# Redesigning a minibinder against a Puccinia glutaredoxin domain-containing protein

The target is a glutaredoxin domain-containing protein from Puccinia.

Target sequence: MATLFRMMRSFTNCSLLKMSTNANHLSVNELNEIQKSIDTLISSNKVLIFSKSYCPYCDRSKSFLNDKLKSKQIKIKSLELDLEPNGSIIQTLLSKRLNKEKITVPQIFINSQHIGGCDDLLTKEQKGELDQLL

Starting binder: SKREALEAFRREQDDELIREMRQMDEEQLMSTFMAELEYVESVDDPIANALKLRMLDVVLERAQ

A model of the two together, with the target as the first chain:
């Protein structure tokens, strides 16, 4: 009974649309390597933004940070999840890291600390708490 | 209600899926994970999003 329900669900996913595309099968090791890459991105970049190229809040966050960091010569690393081959997987792994079932973009890290999204970033600036992280 | 009964059924199916995934070999596990992930992302509701993280736990545990 349970198998039939999941078979029906899997059938709709594996139907006409999936039959016409290349299947990208990710190995367990490749998934673990992607997770390690996320760790490295967070630890090796003073400012890291998980972003999507079409997102207005991502653009606003980048513009604000670029202006604020201009005098400090700090580079911002941005990862555009909609342009990454494994962007959906990266976002899912990030959800796990943040202990949230669903996350939005942007997600901003400064000094390996999770700041949050655009509103969280601007709130920290308004409270005078952002300069101590930079 | 009908909605509550459907949600309970979905959660029960998810529990069973997770138990099955823990018994799979690596090739079957990853194939199942990728197929189910595409489905749950298309549904994009709280039950589906919770399943997504549970499946990821199984896969990451296997990688260790």
């Amino acid at each position: 009974m349970a198998t039939l329900f999941r078979m029906m669900r899997s059938f709709t996913n594996c139907s006409l649309l999936k039959m016409s595309t290349n299947a990208n099968h990710l190995s367990v090791n490749e998934l673990n390597e992607i997770q390690k890459s996320i760790d490295t991105l967070i630890s090796s970049n003073k400012v890291l933004i998980f972003s999507k190229s079409y997102c207005p809040y991502c653009d606003r966050s980048k513009s604000f940070l670029n202006d604020k960091l201009k005098s400090k010569q700090i580079k911002i690393k941005s990862l555009e999840l909609d342009l990454e081959p494994n962007g959906s997987i990266i976002q899912t792994l990030l959800s796990k890291r943040l202990n949230k079932e669903k996350i939005t973009v942007p997600q901003i890290f400064i000094n390996s600390q999770h700041i949050g999204g655009c509103d969280d970033l601007l709130t920290k600036e308004q409270k005078g708490e952002l300069d101590q992280l930079l | 209600s009908k909605r509550e009964a459907l949600e309970a059924f979905r959660r029960e199916q998810d529990d069973e899926l997770i138990r099955e995934m823990r018994q799979m070999d690596e090739e079957q596990l990853m194939s199942t994970f990728m197929a189910e992930l595409e489905y749950v992302e298309s549904v994009d509701d709280p039950i589906a999003n919770a399943l997504k993280l549970r499946m990821l736990d199984v896969v990451l545990e296997r990688a260790q």

None of these binders has been made or tested; the structures and binding outcomes are all computed predictions.

## Step 1: Phenylalanine at 51, aspartate at 56

The binder's third helix takes phenylalanine in place of Leu51 and aspartate in place of Leu56. Leu51 only grazes target Arg9, whereas Leu56 rests against target Thr92, Leu93 and Lys96.

For this pair, the predicted binding verdict is strongly unfavorable, and the starting design remains the current lead. No reliable bound arrangement emerges. I suspect the aspartate, since burying a charge where leucine made nonpolar contacts is costly, but this step cannot separate the changes.

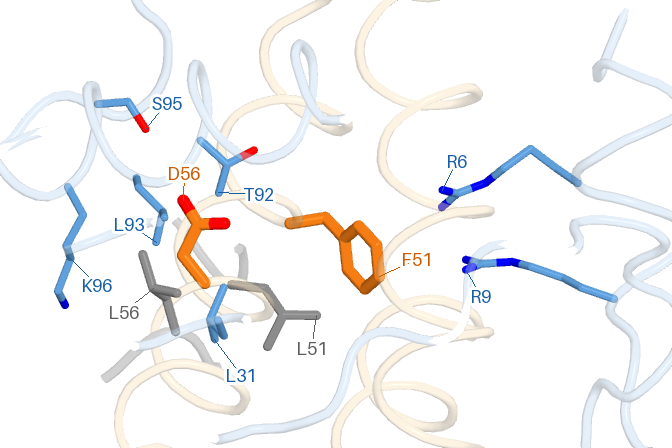
Aspartate replacing Leu56 and phenylalanine replacing Leu51, with old side chains gray, new ones orange and target residues, including Arg9, Thr92, Leu93 and Lys96, blue. Here and below, any dashes link polar atoms that lie close in one sampled model; the description keeps to bonds found in a majority of the models.

## Step 2: Serine at 16, methionine at 26, lysine at 53

Serine goes in place of Glu16, methionine in place of Glu26 and lysine in place of Leu53. On the target, the first glutamate pairs with Arg6, the second touches Val28, and the leucine lies against Ser95, Lys96 and Glu101.

This variant is expected to bind far less tightly than the current lead and is dropped. It cannot be placed on the target with confidence. Putting a positive charge beside target Lys96 is one plausible cause.

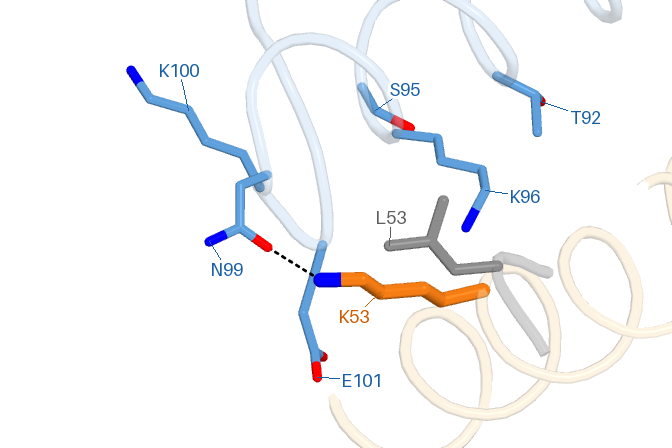
Lysine replacing Leu53, with target Ser95, Lys96 and Glu101.

## Step 3: Phenylalanine at 51, serine at 63

Phenylalanine in place of Leu51 now comes with serine in place of Ala63. The leucine brushes target Arg9, and the alanine sits against target Asn32.

Predicted affinity increases, and this becomes the current lead. Both new residues keep the old contacts, while binder Ala50 gains target Glu101 and binder Leu53 loses target Ser95. That hardly explains the gain, but with Phe51 tolerated here, Asp56 looks the likelier culprit in step 1.

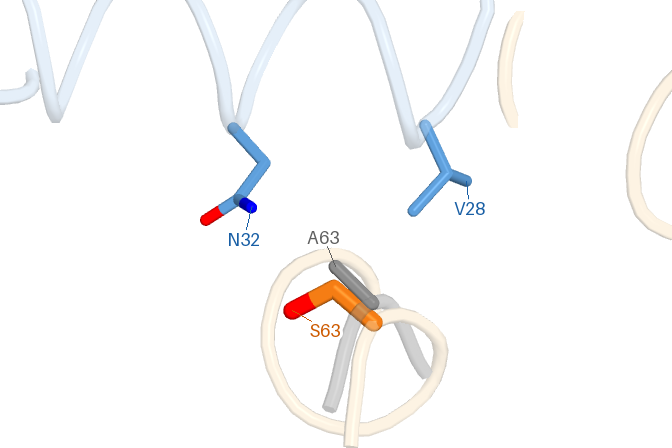
Serine replacing Ala63, with target Val28 and Asn32.

## Step 4: Phenylalanine at 17, glutamine at 36, aspartate at 41

Next come phenylalanine in place of Leu17, glutamine in place of Glu36 and aspartate in place of Glu41. The old residues respectively touch target Arg6, form a salt bridge with target Arg9 and hydrogen-bond to target Ser88.

As a result of these changes, modelled affinity is lost, so the current lead stands. Asp41 keeps the hydrogen bond, but Phe17 and Gln36 merely skim the target, and binder Tyr39 leaves target Arg9. A looser hold around that arginine may contribute, though no single change can be blamed.

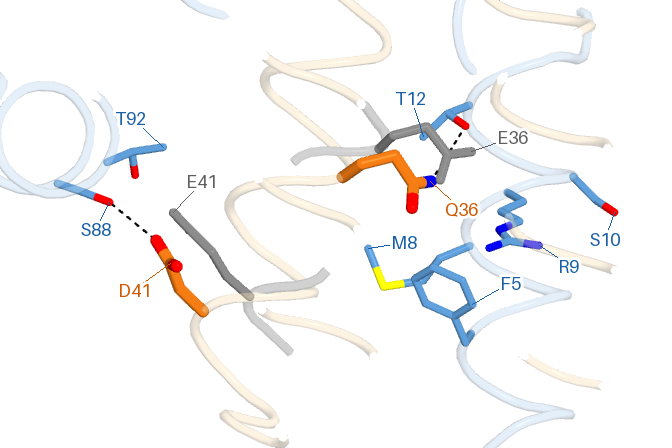
Glutamine replacing Glu36 and aspartate replacing Glu41, with target Phe5, Arg9 and Ser88.

## Step 5: Arginines at 16 and 17, alanine at 38

Arginines go in place of Glu16 and Leu17, and alanine in place of Glu38. Glu16 now only brushes target Ala2 and Arg6, Leu17 leans on that arginine, and Glu38 pairs with target Lys18.

The prediction is a regression from the current lead, which stays. None of the new residues holds a contact, the binder shifts, and its salt bridges to target Arg6 and Arg9 break. The added positive charges probably repel this basic stretch.

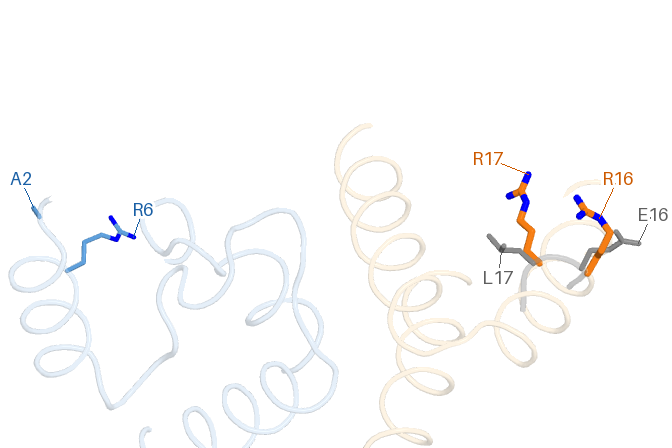
Arginines replacing Glu16 and Leu17, with target Ala2 and Arg6.

## Step 6: Aspartate at 26, alanine at 62

Aspartate in place of Glu26 and alanine in place of Arg62 shorten two binder side chains that touch target Val28.

The computed verdict on binding is unfavorable, and neither is kept. Asp26 still reaches the valine, but Ala62 scarcely does, and binder Leu60 loses target Leu31. The arginine's long aliphatic stem may supply packing that a methyl group cannot.

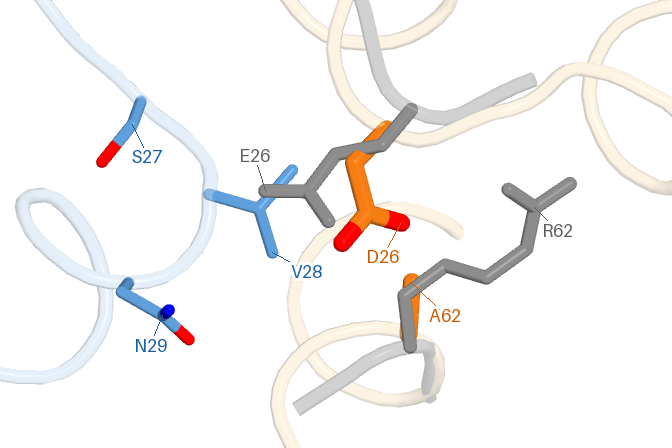
Aspartate replacing Glu26 and alanine replacing Arg62, with target Ser27, Val28 and Asn29.

## Step 7: Leucine at 33, glutamine at 57

Here we have leucine in place of Phe33, which grazes target Ile89, and glutamine in place of Asp57, the salt-bridge partner of target Lys96.

The variant is predicted to bind much less tightly than the current lead and is set aside. There is no dependable complex to inspect. Neutral glutamine cannot preserve the charge pair, which may matter, but losing the aromatic ring could also disturb the binder's own packing.

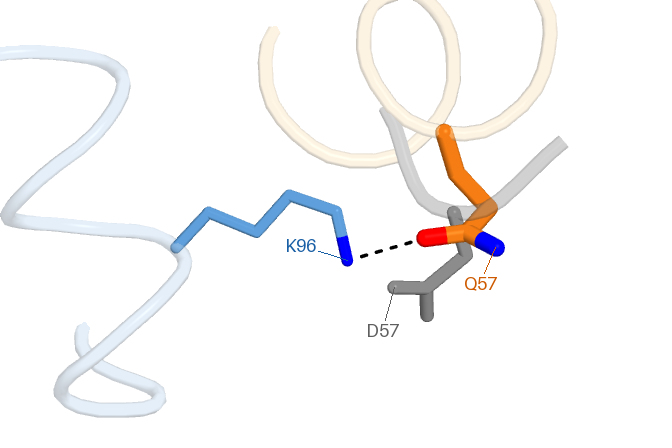
Glutamine replacing Asp57, with target Lys96.

## Step 8: Isoleucine at 13, serine at 36

Isoleucine goes in place of Gln13, which contacts target Ala2, and serine in place of Glu36, which pairs with target Arg9.

Computed affinity decreases, leaving the current lead unchanged. The binder moves, with Ile13 finding no stable partner and Ser36 just reaching target Met8. Binder Glu20 picks up the bridge to target Arg9, but this apparently does not make up for the lost contacts.

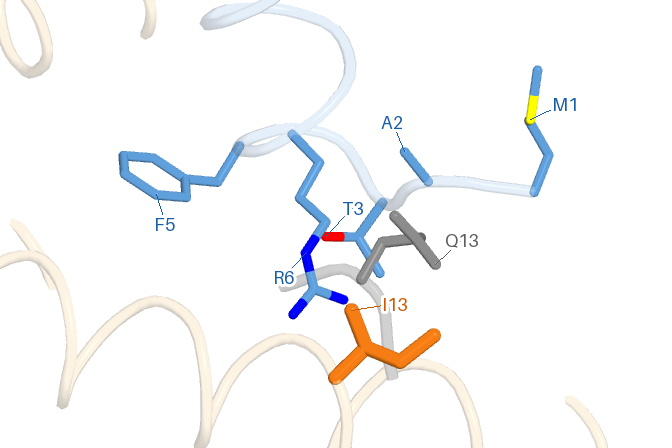
Isoleucine replacing Gln13, with target Ala2, Phe5 and Arg6.

## Step 9: Glutamate at 14, glutamine at 16, arginine at 26

The changes are glutamate in place of Asp14, glutamine in place of Glu16 and arginine in place of Glu26. On the target, the old residues respectively pair with Arg9, brush Ala2 and Arg6, and touch Val28.

Together they cost a great deal of predicted affinity and are discarded. In a shifted complex, Arg26 keeps the valine contact and hydrogen-bonds to target Asn29, but Glu14 and Gln16 are disengaged. The lost salt bridge may outweigh the new bond.

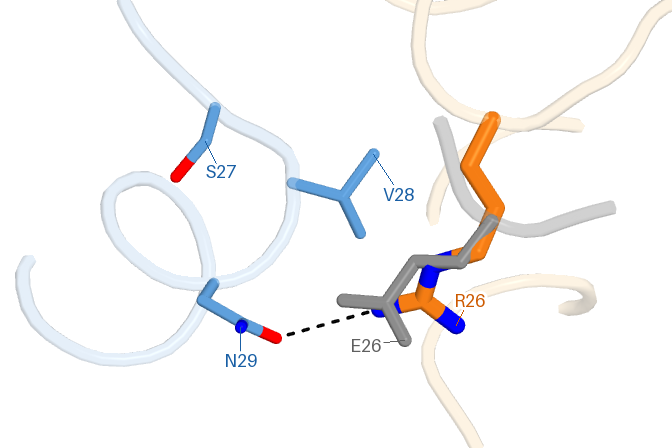
Arginine replacing Glu26, with target Ser27, Val28 and Asn29.

## Step 10: Glutamine at 36, leucine at 52, alanine at 63

Glutamine goes in place of Glu36, leucine in place of Lys52 and alanine in place of Ser63. Their respective target partners are Arg9, through a salt bridge, then Thr92 and Asn32.

The prediction is an improvement in binding, and this becomes the current lead. Gln36 gives up the bridge, while Leu52 and Ala63 keep their partners. The binder resettles, bringing Phe33 onto target Leu31, Leu37 onto target Ser88 and Val40 into a backbone hydrogen bond with target Lys102. Leucine may suit the threonine's methyl group better than lysine does, although its contribution is not isolated.

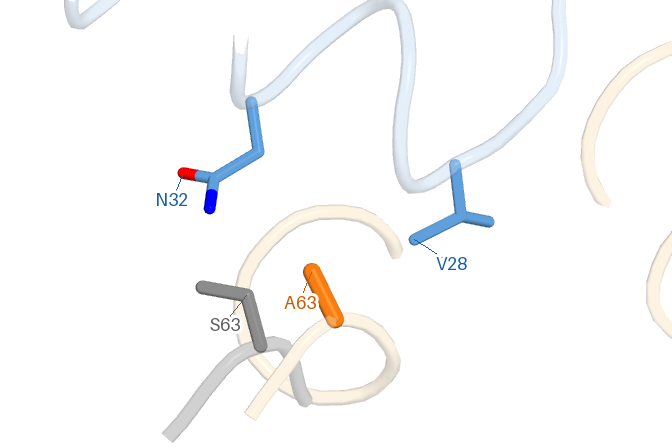
Alanine replacing Ser63, with target Val28 and Asn32.

## Step 11: Leucine at 26, lysine at 41, glutamate at 49

Now we have leucine in place of Glu26, lysine in place of Glu41 and glutamate in place of Asn49. Glu26 touches target Val28 and hydrogen-bonds to its backbone, Glu41 meets target Ser88, and Asn49 lies against target Glu101 and Lys102.

The modelled binding verdict is heavily unfavorable, so the current lead holds. Glu49 gains a salt bridge to target Lys102, but Leu26 cannot make the old hydrogen bond. Binder Val40 also loses its backbone bond, and packing on target Leu31 and Lys96 thins. These losses probably exceed the value of one charge pair.

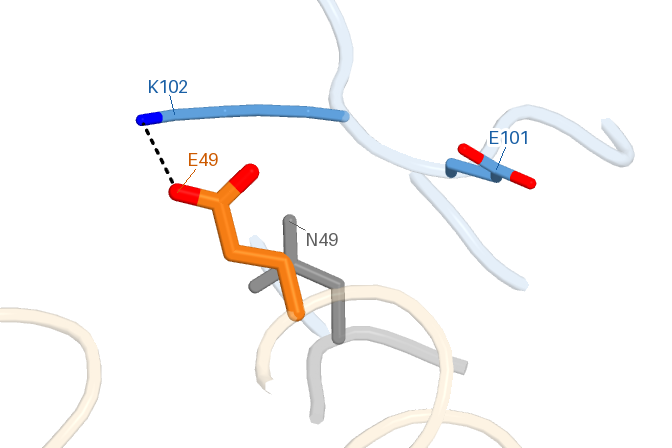
Glutamate replacing Asn49, with target Glu101 and Lys102.

## Step 12: Arginine at 6, phenylalanine at 17, aspartate at 26, glutamate at 50

The binder takes arginine in place of Leu6, phenylalanine in place of Leu17, aspartate in place of Glu26 and glutamate in place of Ala50. Neither leucine has a steady target partner, while Glu26 holds target Val28 and Ala50 touches target Glu101.

This variant is expected to bind more tightly and becomes the current lead. Phe17 lies against target Arg9, binder Glu16 pairs with target Arg6, and binder Val59 reaches target Leu31. Asp26 keeps its packing without the hydrogen bond, and the other two new residues make little or no contact. An aromatic ring against arginine could help, but Phe17 and Asp26 each appeared in a weaker variant earlier, so context seems important.

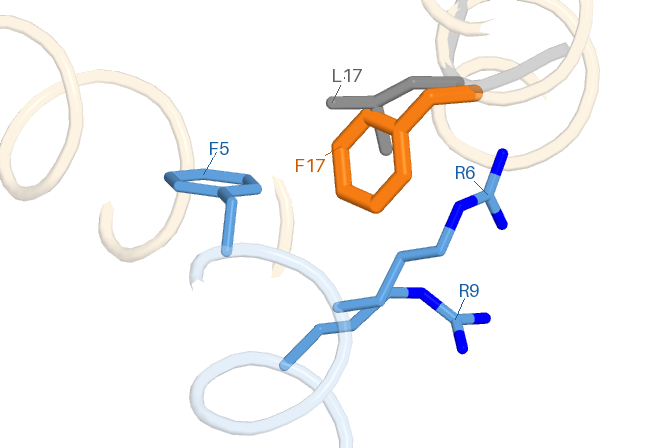
Phenylalanine replacing Leu17, with the old binder laid onto the new pose and target Phe5, Arg6 and Arg9 shown.

## Step 13: Serine at 24, lysine at 35

Serine goes in place of Met24, a loop residue grazing target Arg9, and lysine in place of Ala35, which has no regular target contact.

Predicted affinity falls, and the current lead is retained. Neither new residue engages, yet the binder shifts and its Glu16 and Phe17 lose their target arginines. The effect looks indirect, perhaps arising from altered loop packing or the added charge.

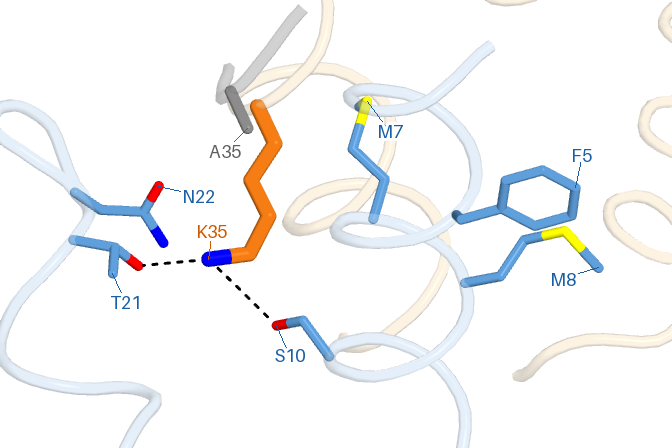
Lysine replacing Ala35, with target Phe5, Met7 and Met8.

## Step 14: Phenylalanine at 52, leucine at 63

Phenylalanine in place of Leu52 and leucine in place of Ala63 enlarge the side chains facing target Thr92 and Asn32, respectively.

Much of the computed affinity is lost as a result, and both are dropped. Phe52 keeps its partner, and Leu63 adds target Val28 and Leu31. However, the binder moves, breaking contacts made by its Glu16, Phe17 and Phe33. The extra bulk may lever it out of position.

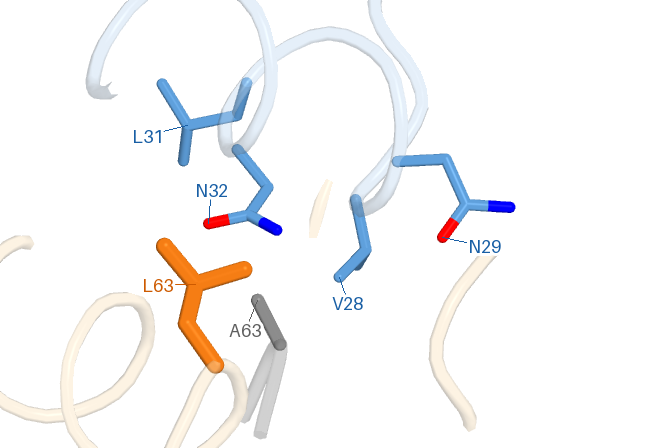
Leucine replacing Ala63, with target Val28, Leu31 and Asn32.

## Step 15: Proline at 16, valine at 17

The first helix takes proline in place of Glu16, which pairs with target Arg6, and valine in place of Phe17, which rests on target Arg9.

Predicted binding shows essentially no change from the current lead, which stays. Both contacts disappear, and proline usually strains a helix, so the structure does not readily explain this. It suggests that these contacts are dispensable and that their loss alone does not account for steps 13 and 14.

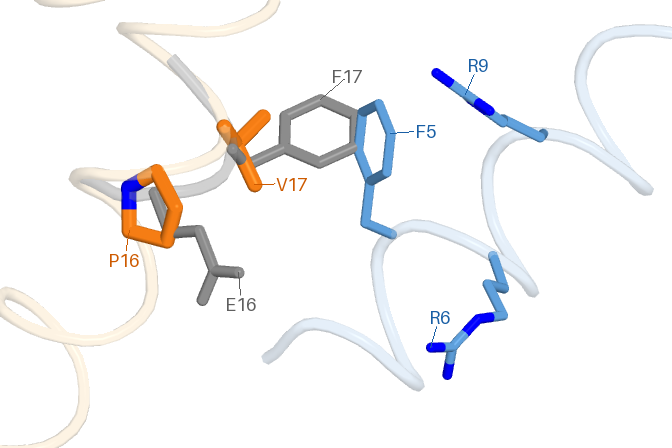
Proline replacing Glu16 and valine replacing Phe17, with target Phe5, Arg6 and Arg9.

## Step 16: Phenylalanine at 30, leucine at 63

Phenylalanine goes in place of Met30, which spans target Leu26, Ser27, Val28 and Leu31, and leucine in place of Ala63, beside target Asn32.

The predicted verdict is strongly unfavorable for binding, and neither is carried forward. In the displaced complex, Phe30 misses target Leu26. Leu63 gains target Val28, but binder Asp26 loses it, and binder Phe33 leaves target Leu31. Leu63 is suspect, being shared with step 14, though a rigid ring may also fit less well than flexible methionine.

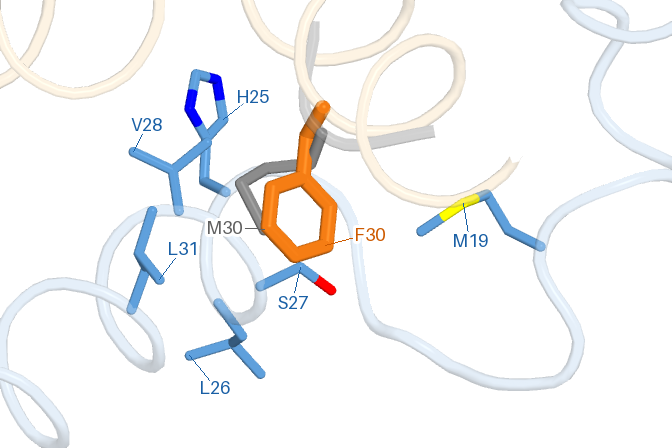
Phenylalanine replacing Met30, with target Leu26, Ser27, Val28 and Leu31.

## Step 17: Methionine at 27, tryptophan at 36

Methionine goes in place of Glu27, which has no stable target partner, and tryptophan in place of Gln36, which now touches target Phe5.

Modelled affinity decreases, so the current lead stands. Met27 stays free, while Trp36 meets target Leu4, Met8 and Phe11. The binder shifts, losing its Glu16 and Phe17 contacts and exchanging Val40's backbone bond to target Lys102 for a salt bridge from Asp44. Accommodating the large ring may compromise the fit elsewhere.

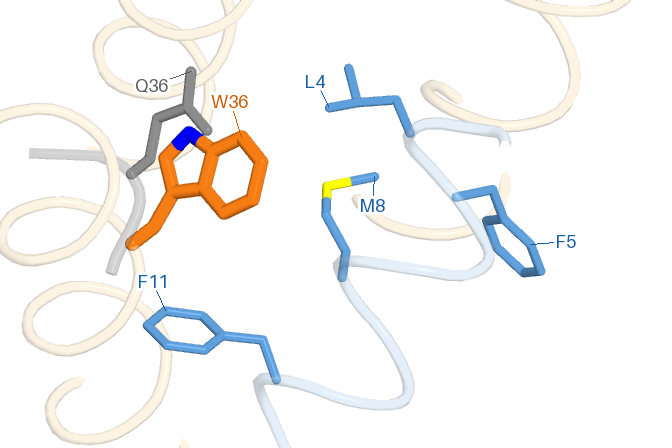
Tryptophan replacing Gln36, with target Leu4, Phe5, Met8 and Phe11.

## The resulting design

The best design comes from step 12 and is predicted to bind far better than the start. It differs from that binder by Arg6, Phe17, Asp26, Gln36, Glu50, Phe51 and Leu52.

Final binder: SKREAREAFRREQDDEFIREMRQMDDEQLMSTFMAQLEYVESVDDPIANEFLLRMLDVVLERAQ

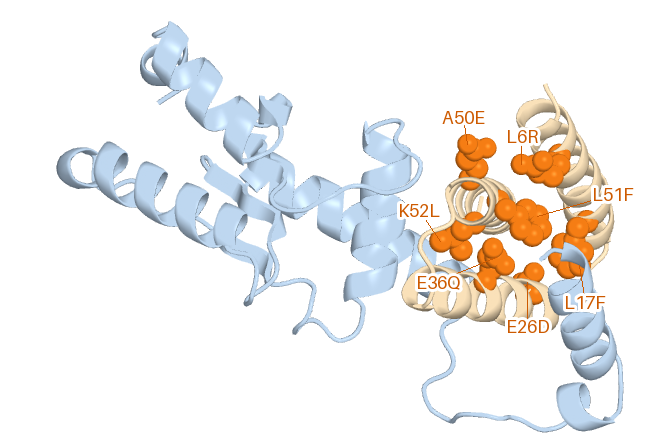
The final complex, with the target pale blue, the binder pale orange and side chains that differ from the start as orange spheres.

## What this target wants from a binder

The predictions favor a largely nonpolar face on the binder's second and third helices, although no change was tested alone. Binder leucines 52, 53 and 56 cover the target helix around Thr92, Leu93 and Lys96, with binder Asp57 pairing with that lysine. Binder Met30, Phe33, Val59 and Leu60 surround target Leu31, while binder Met34 and Leu37 cover target Ile89.

At the binder's edges, the favored design has an acidic residue at 26, a long side chain at 62, a small one at 63, asparagine at 49 and a backbone hydrogen bond from Val40 to target Lys102. Its first helix offers acidic residues to the target's arginines, though Glu16 and Phe17 appear replaceable.

The predictions argue against charges at binder positions 53 and 56, arginines at 16 and 17, and extra bulk at 30, 36, 52 or 63. Added local contacts seem worth having only when the rest of the interface stays well seated.